# Designing against a phenylalanine on an edge strand

Let me start with F17. It is a large aromatic side chain on an exposed strand of our target, an HNH nuclease domain-containing protein from Actinomyces. A positive charge, R15, sits two residues before it, and greasy isoleucines, I19 and I21, follow. So a binder here had to satisfy a hydrophobic stripe with a charge at one end.

The target sequence: MRFPAYIKDVDLQKREFIIDIDDSIPYGNLTTPPPIEKKYKSRWMKERIHQHDFREHVLSVYKISCAVCDLPHAQLLEASHIIADAKETGVPEVSNGLALCRLHHTAYDRHLLGIDADRRIHVATRAKSIETTHLQTGLLKFEGGSLTHVPTSKQMHPDGDRLAEHFEDFLRAEAHTTR

The binder was a 64-residue miniprotein. Its first strand ran alongside the target strand, with T15 and K17 making backbone hydrogen bonds to it, while its first helix packed across the same surface.

The starting design: QNPNPNAKLLRETFTLKAKFKGRDYTRIVEFEVYEDDGELAFTEKMFDAAIVASQRMARAILNQ

The predicted pose of the binder on its target:
């Protein structure tokens, strides 16, 4: 049940789709694109194709499980960007991605959870303001540990310089909180 | 679906192109698309159909 094909590009005027076939990518979760407005549909389609490929690749190489907590449910996972990309993206770059469940994805984007260049996990002080079983098991228990896994291929590992750049924003937010 | 009231739904022929292990492959498919003022556009349903057709093409190529 593996479907290793992605729409790499589309030219609606020529009525052509460019298909990328990669027989090394295991079956991933296909997402449905949102409704389209007429004037931006081809640009929107190209952006959705690149995002679909990125999600499929990131979740696939992380074995469809959260890199923090191992939650193995594709519908509860996101392909998180370590660095928000510029508008131009060619081939999806999995080294700028992490597979995270929705809790850890949101925590990472909001700088409640930090991941440094050595893949160690940090929890923001402001995330510790309420101590409940939910926060303890869902977030605080991972502090001081490392990501549970990364892709097998070293070329697909989360990029250390990008992790460091995102982590500087985490530290900046942490410094604001302690003032 | 389409917020432009002048858009028209058409069935149009598209070409799927793939290169795999140095060979070029093509497949002709038909999709419903919107046309307005000479420009074509997809909805999310049409994009999903394109994904399915692409996967069927890849399966045929990989099974040859």

Nothing here was measured in a lab: the structures were computed, and each effect was called from a structure prediction model's own score for the interface. Each round was compared with the best design so far, which I'll call the baseline. Try guessing each outcome as we go.

## Around L12 and H57: the start of the binder's helix

The first round changed a loop residue and a helix residue together, D36H + F42Y. Carrying D36H + F42Y, the binder was predicted to bind like the baseline, which therefore stayed as it was. F42 had packed on the target's L12 and F17. Y42 kept L12, lost F17, and picked up V10, H57 and S60, with hydrogen bonds to H57 and, through its backbone, to S60. H36 reached H73, where D36 had touched nothing steadily. The whole pose shifted, and the new polar contacts may simply have offset the lost contact with F17.

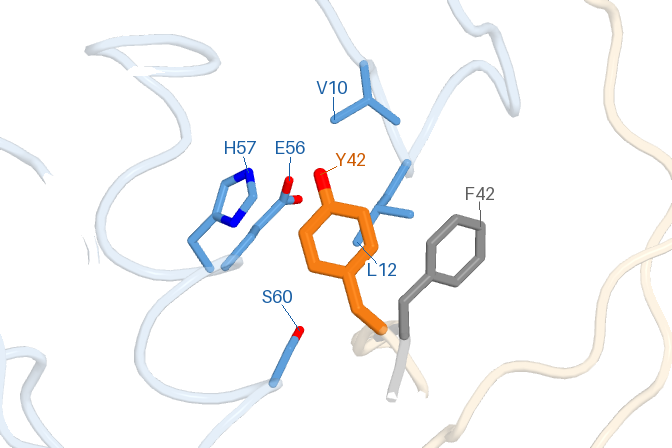
Close-up of F42Y, with the old side chain in gray, the new one in orange and the target's V10, L12, E56, H57 and S60 in blue. The close-ups each come from a single predicted structure, whose polar contacts are dashed; some don't hold up in repeat predictions, and the text doesn't count them.

The second round changed three residues: K21H in a loop, and A41E + F42T on the helix. Here K21H + A41E + F42T was predicted to keep binding steady, so the baseline held again. T42 still touched L12 but not F17, as expected of a smaller side chain. H21 brushed D23 much as K21 had, and E41 only grazed L12. Elsewhere the binder's L40 gained L12 and its M46 gained F17, which may have made up for the missing aromatic ring.

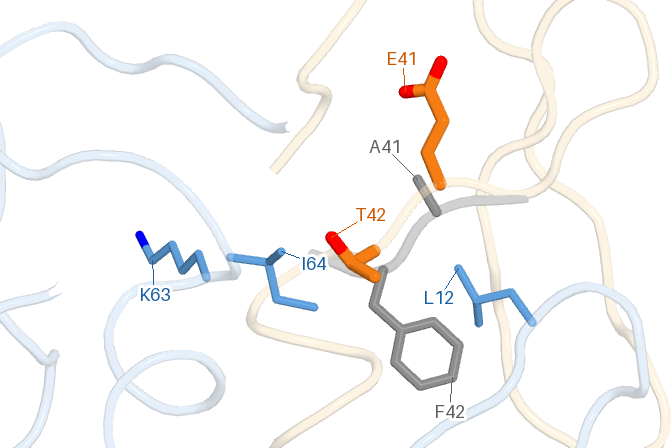
Close-up of F42T and A41E, with the target's L12, K63 and I64.

## Beside F17: the middle of the first strand

Next came a single change on the strand, F14A. The change was likely an improvement, by the model's estimate, and F14A became the new baseline. F14 had packed on L12, R15 and F17; A14 kept R15 and F17 and gave up L12. With the pose shifted, L16 gained I19, E39 gained V94 and L40 gained V91, while F31 lost F17 and F42 lost L12. A smaller side chain probably let the binder settle differently against the strand.

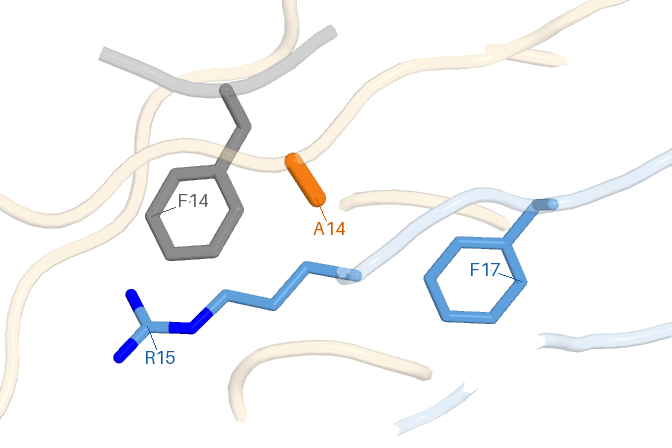
Close-up of F14A, with the target's R15 and F17.

The same position then changed again, alone: A14L. Under A14L, the interface with the target was predicted to become neither stronger nor weaker, so A14 stayed. L14 packed on F17 but no longer on R15, and Q55 on the helix gained A5. Leucine is greasier than alanine, but here the trade looked even.

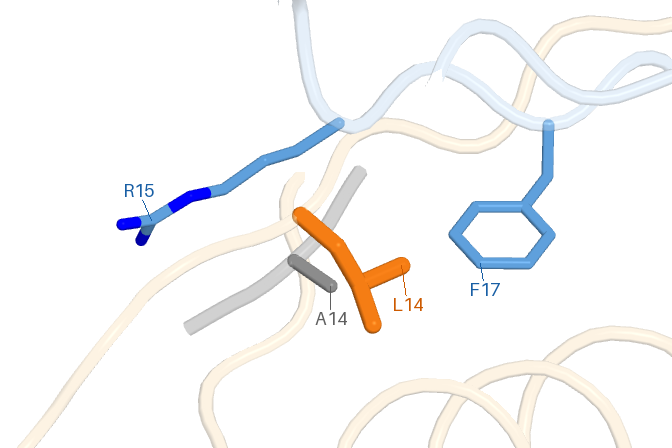
Close-up of A14L, with the target's R15 and F17.

Then two strand changes came together, A14F + F20Y. Variant A14F + F20Y, scored against the target: a predicted loss in affinity, and the baseline stood. F14 was back on R15 and F17, and Y20 kept I21 and gained a hydrogen bond to D23. But L16 lost I19, E39 lost V94 and L40 lost V91, the very contacts that had arrived with A14. That fits the idea that the large ring at 14 favored the older pose, though F20Y was never tested alone.

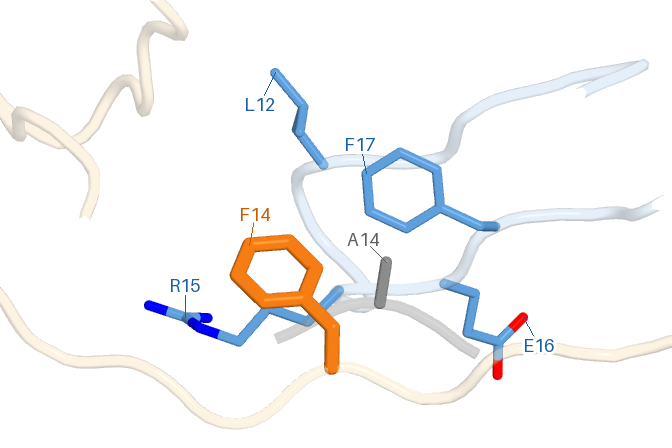
Close-up of A14F, with the target's L12, R15, E16 and F17.

## Facing H57, V94 and M156: the helix's first turn

The next change was E39Y, near the start of the helix. E39Y appeared, in the prediction, to improve binding to the target, and it was carried forward. E39 had packed on V94, with a hydrogen bond to its backbone. Y39 packed on H57, V61, P92, V94 and M156, and hydrogen-bonded to H57. Nearby, L10 and E12 both reached T152, and E12 formed a salt bridge with K63; F47 lost I7 and K41. An aromatic ring probably suited this largely hydrophobic pocket better than a charged side chain did.

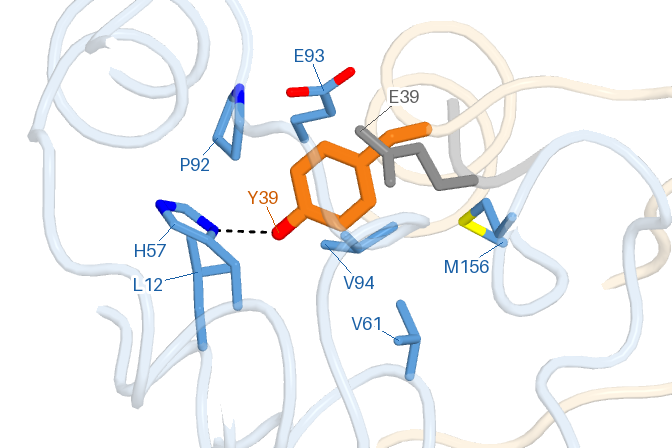
Close-up of E39Y, with the target's L12, H57, V61, P92, E93, V94 and M156.

## From R15 to D23: along the strand and back to the helix

Three changes followed at once: E12R + T15K on the strand and I51V on the helix. Carrying E12R + T15K + I51V, the binder was predicted to bind far worse than the baseline, and all three were dropped. E12 had held salt bridges with R15 and K63. R12 put a positive charge close to R15 instead, and that repulsion was probably part of the cost. K15 kept its backbone bonds to R15 and F17 but lost its packing on E16. V51 barely reached I7, where I51 had packed on I7, I36 and K41. The round can't divide the blame.

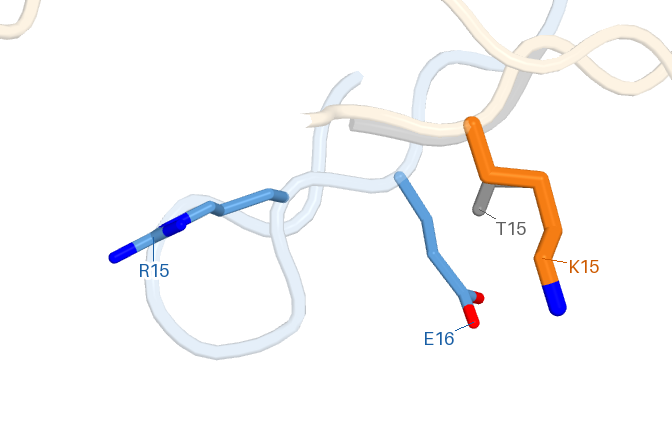
Close-up of T15K, with the target's R15 and E16.

A single helix change came next, L40E. Here L40E was predicted to lower binding, so L40 stayed. L40 had only grazed M45 and I49, and E40 held nothing steadily. The more telling loss was probably at E12, whose salt bridge with K63 disappeared. T15 and K17 also lost their packing on E16.

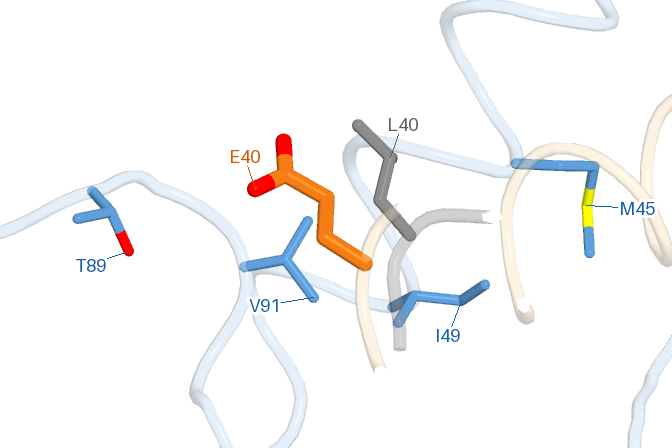
Close-up of L40E, with the target's M45, I49, T89 and V91.

The next round took one residue each from strand, loop and helix: F20N + D37P + E44M. The combination was likely a setback, on the model's reading, and none of it was kept. F20 had packed on I21 and D23, and N20 only brushed them. P37 lost the backbone hydrogen bond D37 had made to S153, and M44 lost the packing on M45. E12 also let go of K63 and T152. A small polar side chain was probably a poor match for I21, but the three changes can't be separated.

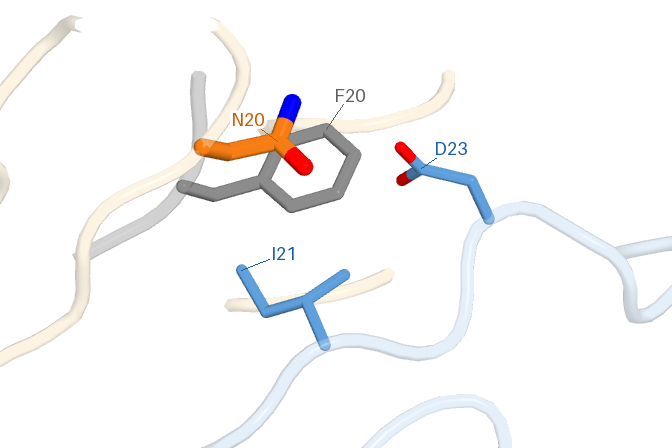
Close-up of F20N, with the target's I21 and D23.

## The strand and the helix together

Now two changes we had already seen singly were combined, A14L + L40E. Under A14L + L40E, the interface with the target was predicted to become stronger, and the pair joined the baseline. Recall that A14L alone had looked neutral and L40E alone harmful. Together, L14 packed on F17, E40 packed on V91, and the E12 to K63 salt bridge was not lost this time, which may be why E40 was tolerated. R59 gained a hydrogen bond to the backbone of R2, while Y39 lost P92. The gain belonged to the pair, not to either change.

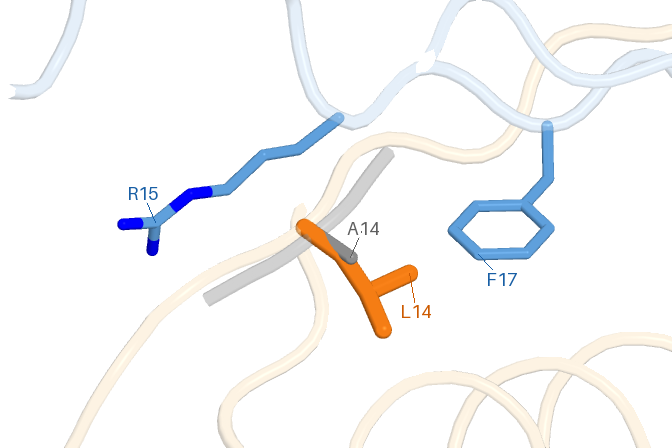
Close-up of A14L, with the target's R15 and F17.

Another three-part round followed: K17P + Y34S on the strands and A53G on the helix. Variant K17P + Y34S + A53G, scored against the target: a predicted gain in affinity, and all three were kept. On paper that is surprising. K17 had a salt bridge with E16 and backbone bonds to F17 and I19; P17 kept only the bond to I19 and packed on I18. S34 grazed S153 as Y34 had, and position 53 touched nothing steadily either way. L14 gained R15 and M57 gained I19, but the contacts don't really explain the result or say which change mattered.

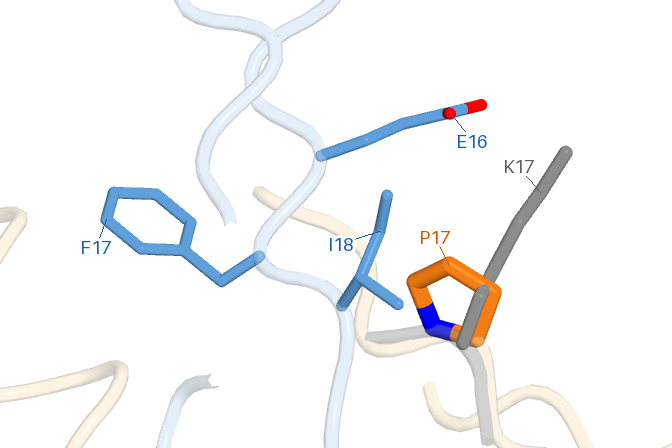
Close-up of K17P, with the target's E16, F17 and I18.

## Under F17 and I19: the packed face

Two large aromatics arrived together, A18W on the strand and F42W on the helix. A18W + F42W appeared, in the model, to impair binding to the target badly, and neither was kept. W18 still packed on I19, and W42 kept V61 and M156 and added S60. But the pose shifted, E12 lost its salt bridge with R15, and L14 lost both R15 and F17. The added bulk probably pushed the strand out of place, though whether at 18, at 42 or at both is unknown.

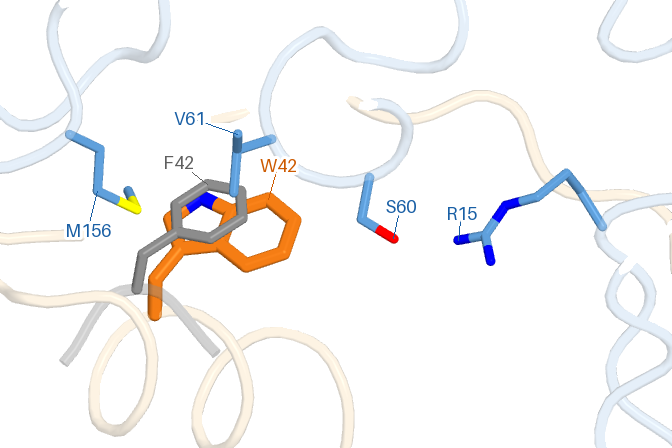
Close-up of F42W, with the target's R15, S60, V61 and M156.

Then a single helix change, A50L. Carrying A50L, the binder was predicted to bind far worse than the baseline, so A50 stayed. A50 had packed directly on F17. With L50 the model could not settle on a pose it trusted, so there were no new contacts to read. Most likely there was no room for a larger side chain against that ring.

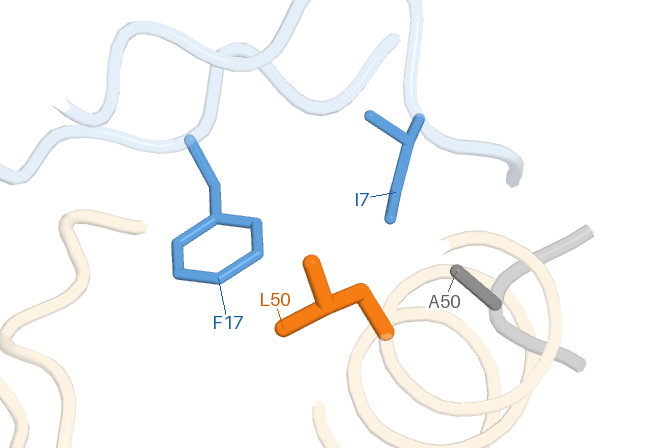
Close-up of A50L, with the target's I7 and F17.

Further along the helix came R59E. Here R59E was predicted to keep binding steady, and R59 remained. R59 had packed on Y27, while E59 barely met it. Even reversing the charge made little difference, so this contact probably carried little weight.

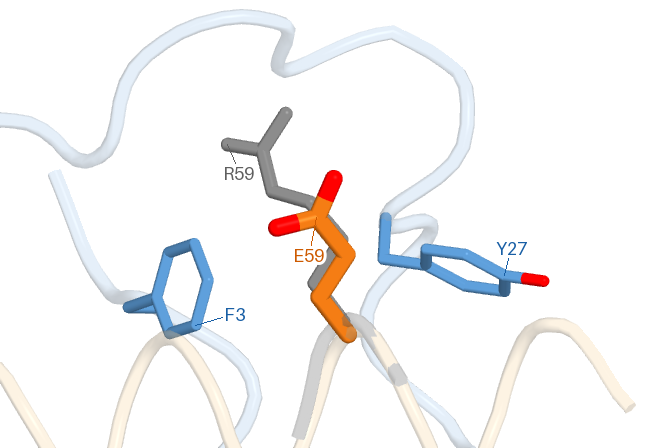
Close-up of R59E, with the target's F3 and Y27.

## Near S153 and K154: the loop before the helix

In the loop, the next change was G38N. It was likely an improvement, by prediction, and N38 entered the baseline. The contacts don't show why: G38 and N38 both only grazed Q155 and M156, and M57 even lost I19.

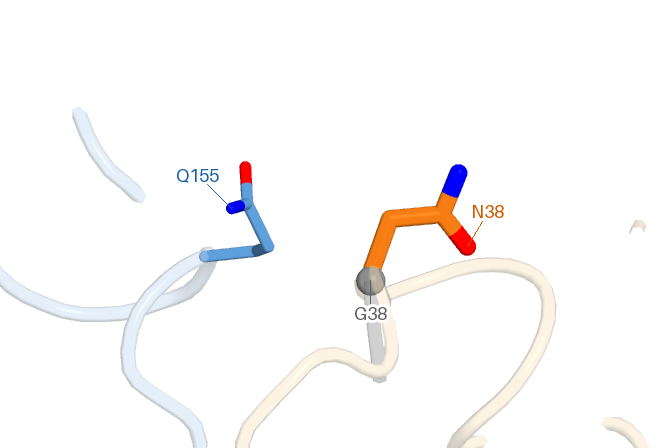
Close-up of G38N, with the target's Q155.

The last change was close by, E35R. Under E35R, the interface with the target was predicted to become much weaker, and E35 stayed. E35 had formed a salt bridge with K154 and, through its backbone, hydrogen bonds to S153 and K154. R35 kept the backbone bond to K154 but lost the one to S153, and it set a positive charge near another. Repulsion is the likely reason.

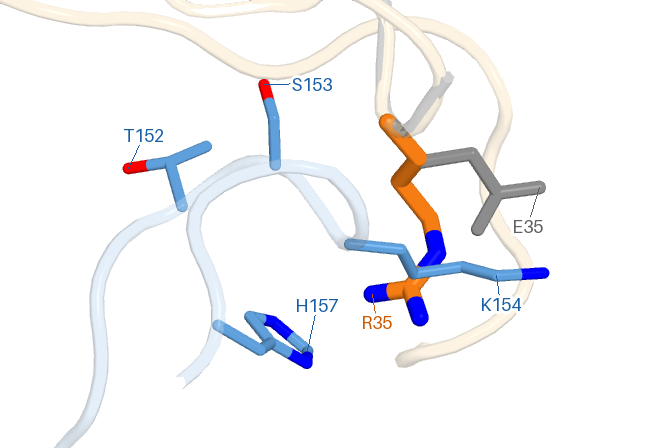
Close-up of E35R, with the target's T152, S153, K154 and H157.

The best design overall was therefore the G38N baseline, which also carried F14L, K17P, Y34S, E39Y, L40E and A53G relative to the start. It was predicted to bind far better than the starting design, with an interface the model was confident in.

The final design: QNPNPNAKLLRETLTLPAKFKGRDYTRIVEFEVSEDDNYEAFTEKMFDAAIVGSQRMARAILNQ

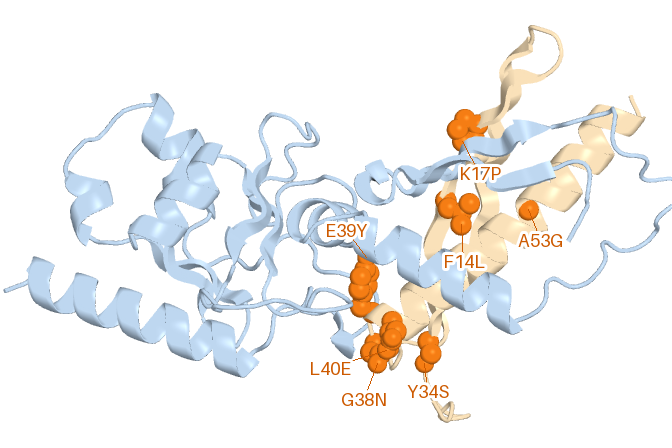
The whole final complex, with the target in pale blue, the binder in pale orange, and the side chains that differ from the start as orange spheres.

## What this target wants from a binder

The predictions favor negative charge facing the target's basic residues. E35 beside K154 is the clearest case; E12, near R15 and K63, points the same way, though its arginine swap came with other changes.

Against F17, they favor a close but modest fit: alanine at 50, not leucine, and at 14 something smaller than phenylalanine. Leucine at 14 paid off only alongside E40, and E40 only alongside that leucine. Oversized side chains at 18 and 42 are best avoided, with the caution that they were tested together.

At 39, they favor a tyrosine that can pack among H57, V61, V94 and M156 and hydrogen-bond to H57. At 20, phenylalanine against I21 remains the safer choice, since both replacements appeared in weaker combinations.

Position 59 looks forgiving. The gains that came with P17, S34 and G53, and with N38, are worth keeping, but their contacts don't yet offer a rule.